User: The target is a phage baseplate plug family protein from Succinivibrio sp.

Target sequence: MVELSLINTPNQEFNAILNDQNCTIQVRFLGDNAYFSLWVDDDPIVQNVIMLPKEKILLYQSNFSGNFFIVDSTSPADNQSKPNYEELETRFKLYYLTDEEMQEIETD

Starting binder: GYEGYFYEMRVEKMPNGVRATFEFYDEEDPDGEPVFIARYEQDVKSEEELEAFLKAAEANAIRLFKEARERNR

Predicted starting complex, target first:
């Protein structure tokens, strides 16, 4: 499990190597919602998927290995808030999980 | 630059301030194409907010740059 460092800004895009995949990740706020986009080797995997707490971001099958979660680190598991950009550095943590790690969470 | 990276900052006038954009590139090979590392954008209303934005953007981009080079060793 890898934490992806964000800063407190409504628009950001960065590269990361995740399980040998050359990813470009964009987090963009439109109104009160955060949207996630992912490219691997400049090929789009998803564009503008809404980021909801405790839900995997990649909802549909693709050839990408792994998935993403955004977590409200200051709130209980049963009362998570949706992200805001002013607290991305301190409160809302973006994680990448391998397919194996995803299986561990989804077992049950 | 000397460290093998460079960044650019742009400002665009907005009704209530400026829109600042920070872009960071890996340029290990000065004769090669730069490799994109990060882009951050924020609307700021004061010089103090702009300085805080630039400091956070540069610090995080440098962290990503160093992590990328360590993973490629």
């Amino acid at each position: 499990m890898v934490e992806l460092s964000l800063i407190n800004t409504p628009n950001q895009e960065f590269n990361a190597i995740l399980n040998d995949q050359n990813c470009t990740i964009q987090v963009r706020f439109l109104g009160d919602n955060a949207y996630f986009s992912l490219w691997v080797d400049d090929d789009p995997i998803v564009q503008n998927v809404i980021m909801l707490p405790k839900e995997k971001i990649l909802l549909y099958q693709s050839n990408f290995s792994g998935n993403f979660f955004i977590v409200d680190s200051t709130s209980p598991a049963d009362n998570q808030s949706k992200p805001n950009y002013e607290e991305l550095e301190t409160r809302f943590k973006l994680y990448y999980l391998t397919d194996e790690e995803m299986q561990e969470i989804e077992t049950d | 630059g000397y460290e093998g990276y460079f960044y650019e900052m742009r400002v665009e006038k907005m009704p209530n301030g400026v829109r600042a954009t920070f872009e960071f590139y890996d340029e290990e090979d000065p004769d090669g194409e730069p490799v994109f590392i990060a882009r951050y954008e924020q609307d700021v209303k004061s010089e103090e907010e702009l300085e805080a934005f630039l400091k956070a953007a540069e610090a995080n981009a440098i962290r990503l740059f160093k992590e990328a080079r360590e993973r490629n060793r």

Model: Every structure and outcome here is computed, so gains and losses reflect predictions about the interface, not measured affinities.

User: What does Asn60→His do to the starting binder?

Model: It brings a large predicted loss. Asn60, on the binder's helix, hydrogen-bonds to the backbone of target Ser5 and rests against Ile7. With histidine there is no reliable pose, so the cause is unclear. The starting binder remains the reference, the best design so far.

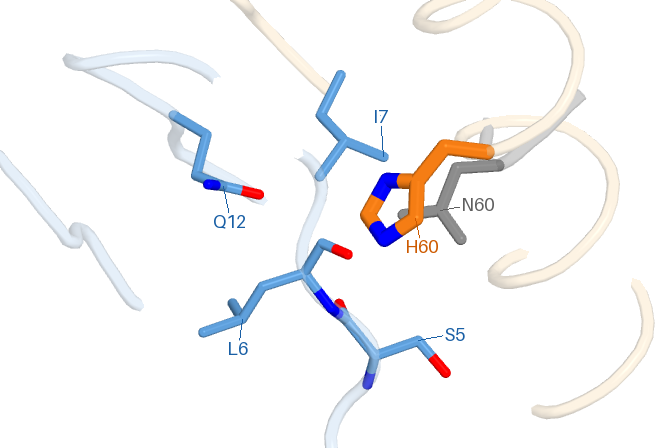
Asn60→His near target Ser5, Leu6, Ile7 and Gln12, with the old side chain gray, the new one orange and target residues blue. Only one of the repeated predictions is pictured each time, with dashes for its possible hydrogen bonds; some don't hold up in repeat predictions, and the text doesn't count them.

User: And Ile37→Tyr?

Model: The modelled interface improves greatly, and this variant becomes the reference. Ile37, on the binder's third strand, offers only backbone pairing with target Asn15. Tyrosine keeps that, lies against Glu13 and Asn15, and hydrogen-bonds to Glu13. Its broad ring probably covers these side chains better. Elsewhere, binder Arg71 reaches target Val2, while Phe36 loses some contact.

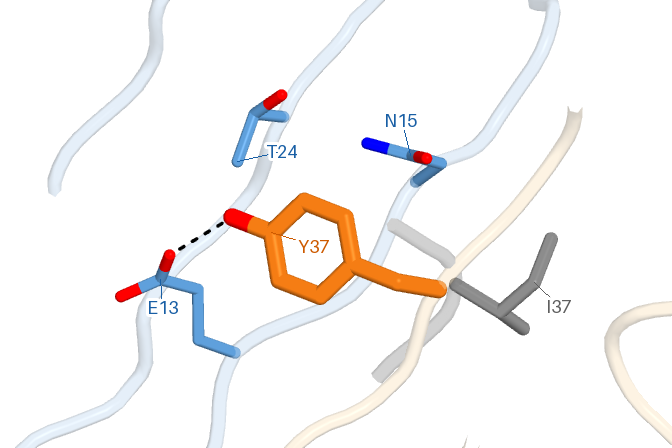
Ile37→Tyr beside target Glu13, Asn15 and Thr24.

User: How does Phe36→Val/Tyr37→His/Ala38→Glu fare?

Model: The predicted loss is large, with no dependable pose. In the reference, these strand residues meet target Glu13, Phe14 and Asn15. A charged glutamate may suit Phe14 poorly compared with the small alanine, but the three changes cannot be separated.

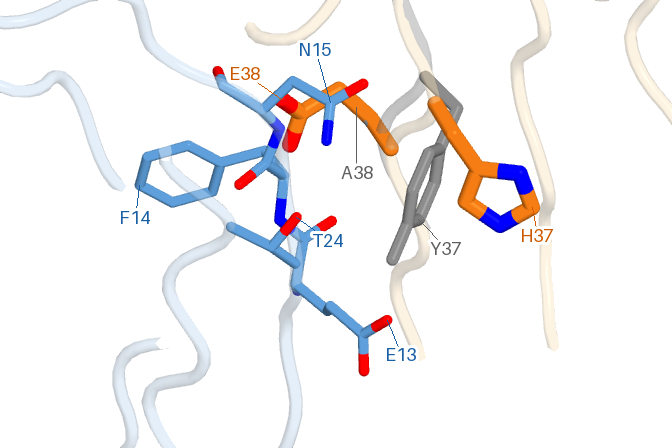
Tyr37→His and Ala38→Glu, overlaid on the earlier pose, near target Glu13, Phe14, Asn15 and Thr24.

User: What about Leu64→Glu on the helix?

Model: The modelled interface deteriorates sharply. Leu64 sits against target Ser5 and Phe14, whereas the glutamate variant finds no convincing placement. Burying a carboxylate beside an aromatic ring would cost it its water, which suggests this spot needs a nonpolar side chain.

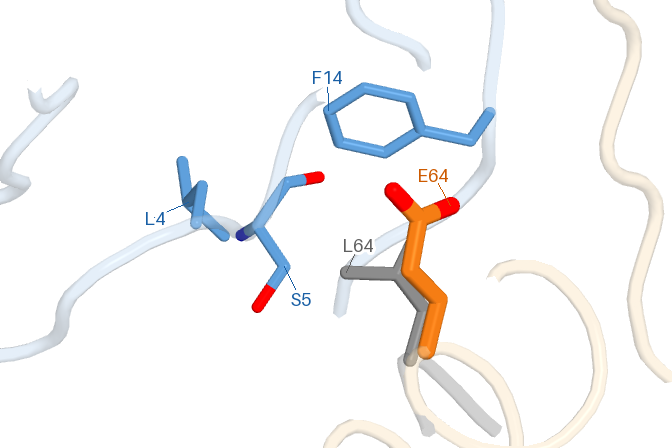
Leu64→Glu, overlaid on the earlier pose, near target Leu4, Ser5 and Phe14.

User: What happens with Tyr40→Ala?

Model: A large predicted loss follows. From the strand, Tyr40 leans on target Ile7 and Gln12. With alanine the pose becomes uncertain, plausibly because a methyl group cannot fill the space the ring occupied.

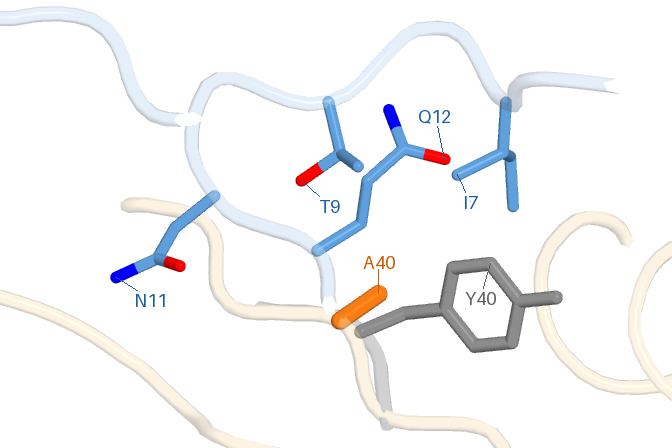
Tyr40→Ala near target Ile7, Thr9, Asn11 and Gln12.

User: And its neighbour, Glu41→Ile?

Model: That is a predicted loss. Isoleucine retains glutamate's backbone pairing and contact with target Asn11, and adds a backbone hydrogen bond to Thr9. Binder Tyr40 gains contact with target Thr9, while Ala38 loses Phe14. The contacts give no clear explanation, though a polar side chain may suit Asn11 better.

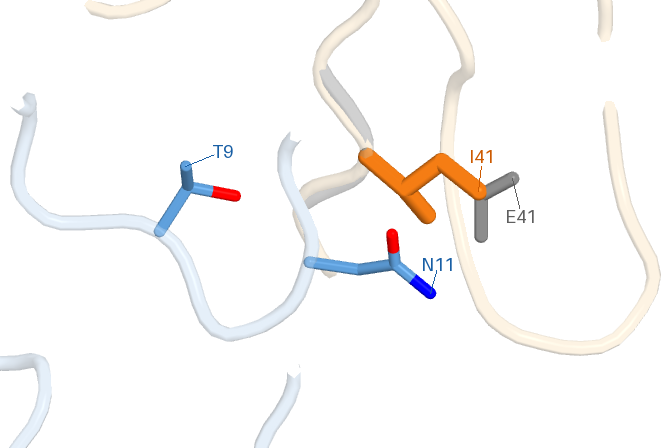
Glu41→Ile beside target Thr9 and Asn11.

User: What does Phe36→Tyr do?

Model: The modelled interface deteriorates greatly. Both rings touch target Asn15 from the strand, and tyrosine adds a hydrogen bond to its backbone. These contacts do not explain the loss, but they show that an extra hydrogen bond need not help.

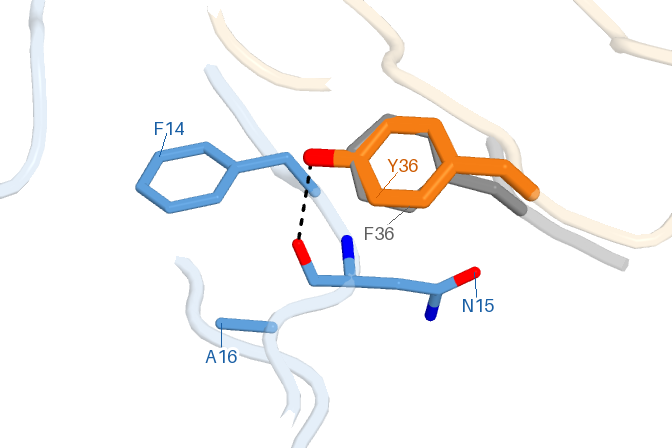
Phe36→Tyr near target Phe14, Asn15 and Ala16.

User: How about Glu41→Asp/Gln42→Pro/Asn60→His?

Model: This is a predicted gain, and all three changes enter the reference. Asp41 stays paired with target Asn11 and adds a backbone hydrogen bond to Thr9. In the binder's loop, Pro42 gives up glutamine's bond to the target Asn8 backbone and only grazes Thr9 and Pro10. Binder Asp43 now meets target Pro10 and hydrogen-bonds to Tyr85, perhaps because proline stiffens the loop.

His60 keeps the bond to target Ser5 and extends its contact to Leu6, while binder Ala38 and Leu64 lose some contact. No single change can take the credit. Asn60→His alone was a large loss in the starting binder, so its effect seems to depend on context.

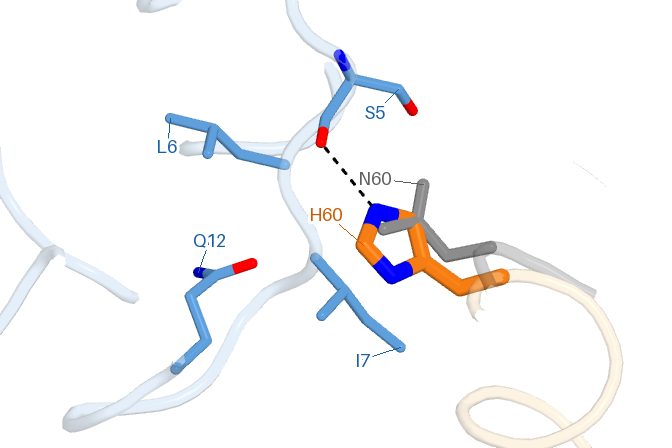
Asn60→His near target Ser5, Leu6, Ile7 and Gln12.

User: What comes of Phe36→Leu/Arg39→Val/Arg63→Glu?

Model: A large loss is predicted. Leu36 still touches target Asn15. Val39 preserves the strand's backbone pairing with Glu13 but loses arginine's salt bridge to it, and on the helix Glu63 drops the hydrogen bond to Ser5. Removing positive charge may hurt against this acidic target, although no change is isolated.

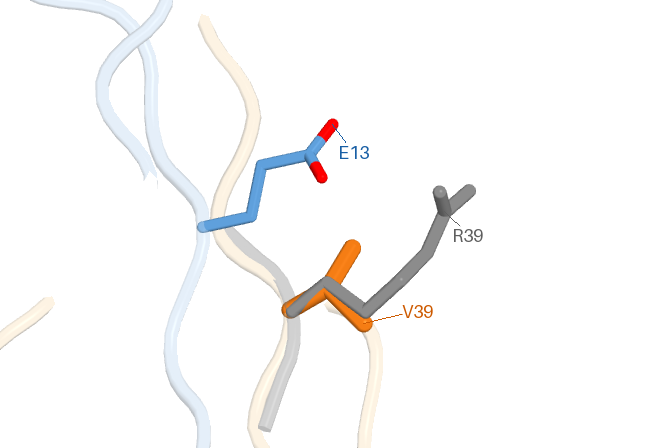
Arg39→Val beside target Glu13.

User: And Phe36→His/Ala38→Lys/Asp41→Pro?

Model: The modelled interface deteriorates severely, leaving no trustworthy pose. Proline lacks the backbone NH that Asp41 can offer in pairing with target Asn11. Lysine puts bulk and charge where alanine just brushes Glu13 and Phe14, and histidine replaces the ring against Asn15. Any of these could contribute.

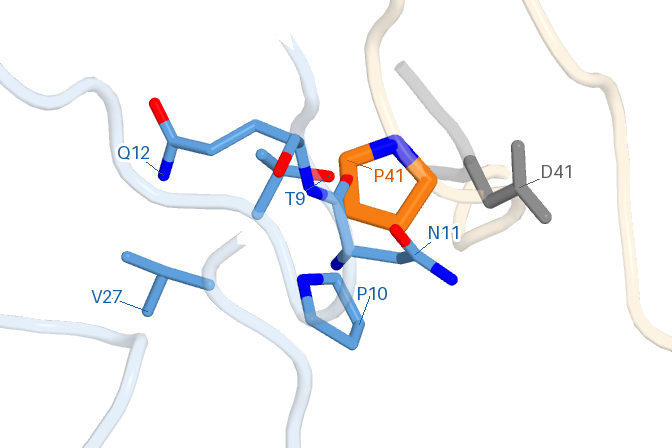
Asp41→Pro, overlaid on the earlier pose, near target Thr9, Pro10, Asn11, Gln12 and Val27.

User: What about Tyr37→His/Asp41→Leu/Pro42→Tyr?

Model: The result is a large predicted loss. His37 hydrogen-bonds to target Glu13 and Asn15 but no longer lies against Glu13. Leu41 loses the backbone bond to Thr9. Tyr42 settles against Thr9 and Pro10, yet binder Asp43 lets go of target Pro10 and Tyr85. Both reduced coverage and a rearranged loop are plausible causes.

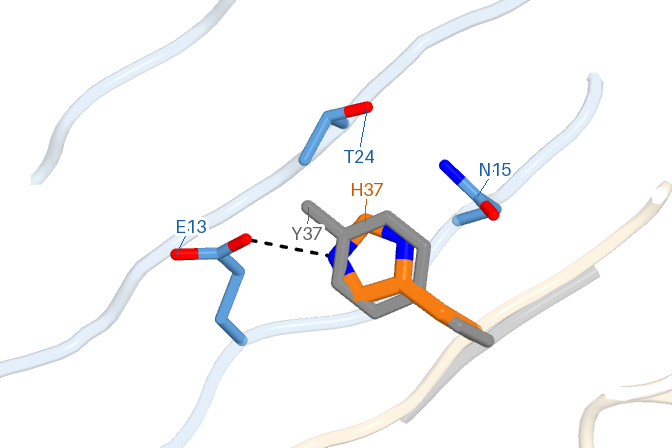
Tyr37→His beside target Glu13, Asn15 and Thr24.

User: How does Phe36→His/Ala56→Leu/His60→Leu do?

Model: Here the modelled interface deteriorates markedly. His36 keeps contact with target Asn15, and Leu56 on the helix only skims Ile7, where alanine had no lasting contact. Leu60 covers Ser5, Leu6 and Ile7 as histidine did, but cannot hydrogen-bond to the Ser5 backbone. That bond may matter, though replacing Phe36 could also be responsible.

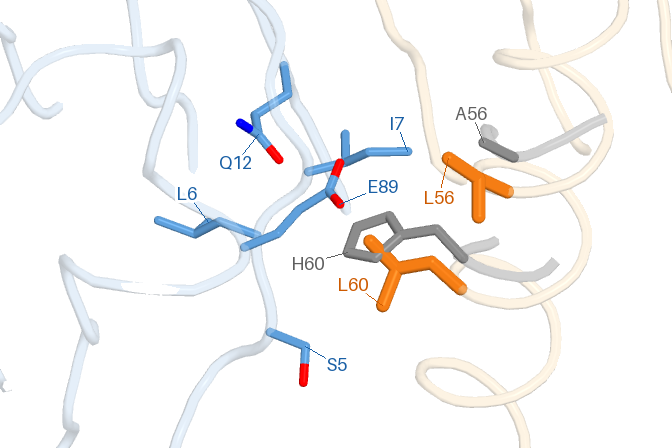
His60→Leu and Ala56→Leu near target Ser5, Leu6, Ile7, Gln12 and Glu89.

User: And Tyr37→Thr/Asp43→Lys/Phe53→Asn?

Model: It gives a large predicted loss and no credible pose. The changes remove the ring over target Glu13 and Asn15, the loop carboxylate bonded to Tyr85, and the helix ring against Ile7 and Thr9. Their individual costs are unresolved.

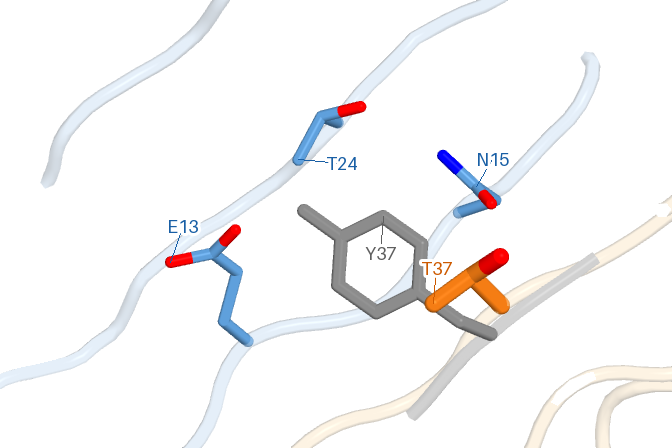
Tyr37→Thr beside target Glu13, Asn15 and Thr24.

User: What does Ala68→Asn do?

Model: The modelled interface improves, and Asn68 joins the reference. Near the helix's end, alanine hardly reaches target Ile17. Asparagine contacts Ala16 and Ile17 and hydrogen-bonds to the Ile17 backbone. Its short amide seems well matched to this exposed stretch of target strand.

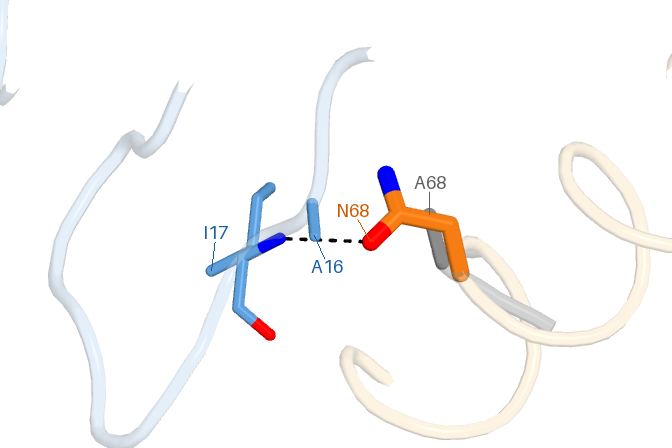
Ala68→Asn beside target Ala16 and Ile17.

User: What about Arg71→Glu, a turn further along?

Model: The prediction is a loss. Arg71 touches target Val2 and hydrogen-bonds to the Ile17 backbone, whereas glutamate merely rests against Ile17. Binder Asn68 also loses its Ile17 bond and Ala16 contact. A carboxylate cannot donate to a backbone carbonyl, which may explain why this end loosens.

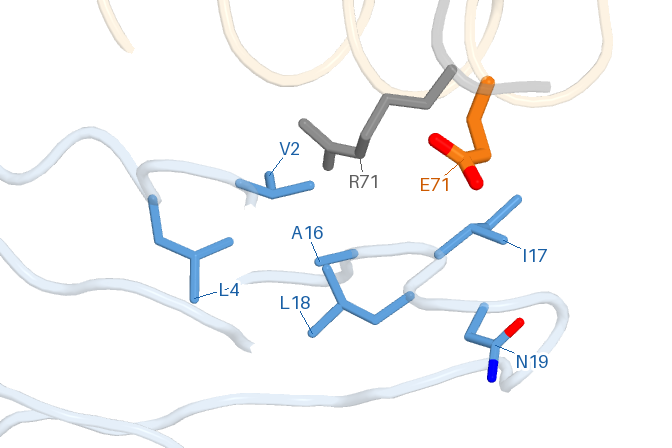
Arg71→Glu near target Val2, Leu4, Ala16, Ile17, Leu18 and Asn19.

User: And Phe53→Leu?

Model: The modelled interface deteriorates. Phe53 reaches from the helix to target Ile7 and Thr9, but leucine makes no sustained target contact. It is probably too short, and a new hydrogen bond from binder Asn72 to the target Ile17 backbone does not compensate.

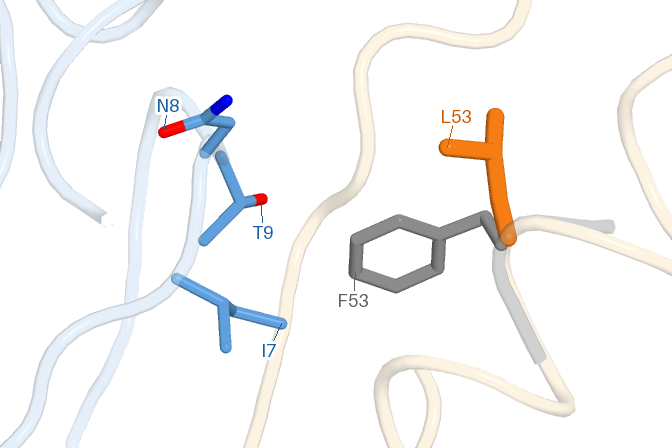
Phe53→Leu near target Ile7, Asn8 and Thr9.

User: What happens with Tyr37→Phe?

Model: The modelled interface is essentially unchanged, so the reference keeps tyrosine. Phenylalanine loses the side-chain hydrogen bond to target Glu13, but still covers Glu13 and Asn15, retains the backbone pairing and touches Thr24. The ring therefore appears to matter more than the hydroxyl.

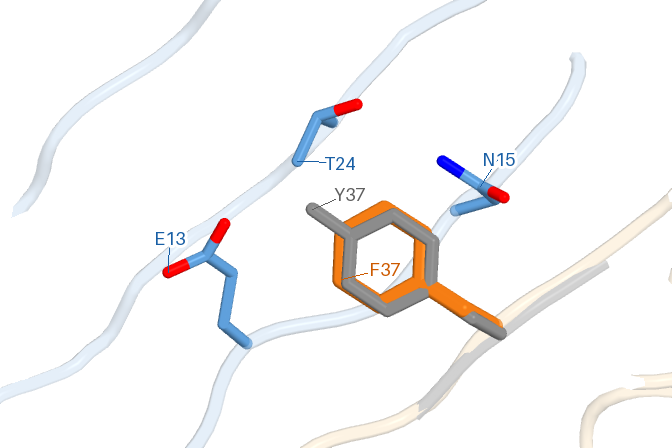
Tyr37→Phe beside target Glu13, Asn15 and Thr24.

User: And Tyr37→Phe/Arg63→Phe/Leu64→Val?

Model: Together they give a predicted loss. Phe37 makes the same contacts as when it was neutral alone, which points toward the helix changes. Phe63 touches target Ser5 without arginine's hydrogen bond, and Val64 meets Phe14 with a smaller side chain. Either could be responsible.

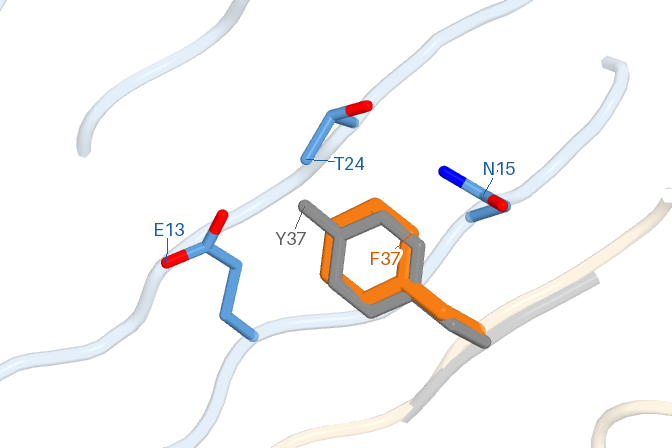
Tyr37→Phe, from the combined variant, beside target Glu13, Asn15 and Thr24.

User: Which design is best overall?

Model: The reference carrying Ile37→Tyr/Glu41→Asp/Gln42→Pro/Asn60→His/Ala68→Asn. It shows a large predicted gain over the start, and its interface is modelled with confidence.

Its sequence is: GYEGYFYEMRVEKMPNGVRATFEFYDEEDPDGEPVFYARYDPDVKSEEELEAFLKAAEAHAIRLFKENRERNR

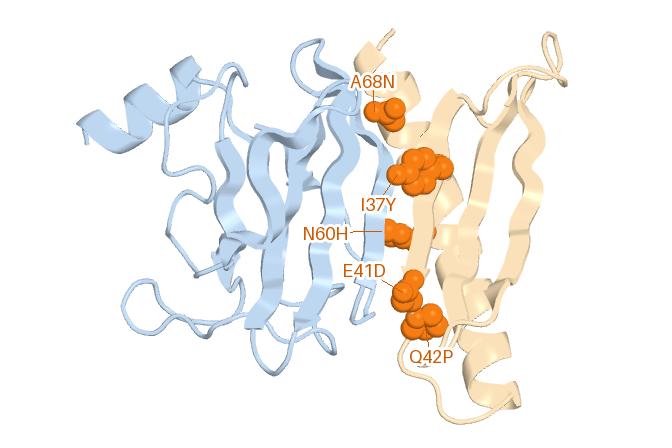
The whole final complex, with the target pale blue, the binder pale orange and side chains that differ from the start as orange spheres.

User: What does this target want from a binder?

Model: The predictions favor a strand whose positions 37, 39 and 41 pair by backbone with target Asn15, Glu13 and Asn11. They favor tyrosine or phenylalanine at 37, Phe36 beside Asn15, and Tyr40 against Ile7 and Gln12. On the helix they favor Phe53 reaching Ile7 and Thr9, nonpolar Leu64 against Phe14, and the hydrogen-bond donors Asn68 and Arg71 at the Ile17 backbone.

Support for other binder residues comes only from combined changes: a small Ala38, Arg39 for the salt bridge to target Glu13, the Asp41, Pro42 and Asp43 stretch toward target Pro10 and Tyr85, and His60 and Arg63 bonding to target Ser5.

The predictions disfavor glutamate at 64 or 71, shrinking the side chains at 40 or 53, tyrosine at 36, isoleucine at 41, and histidine at 60 on its own in the starting binder.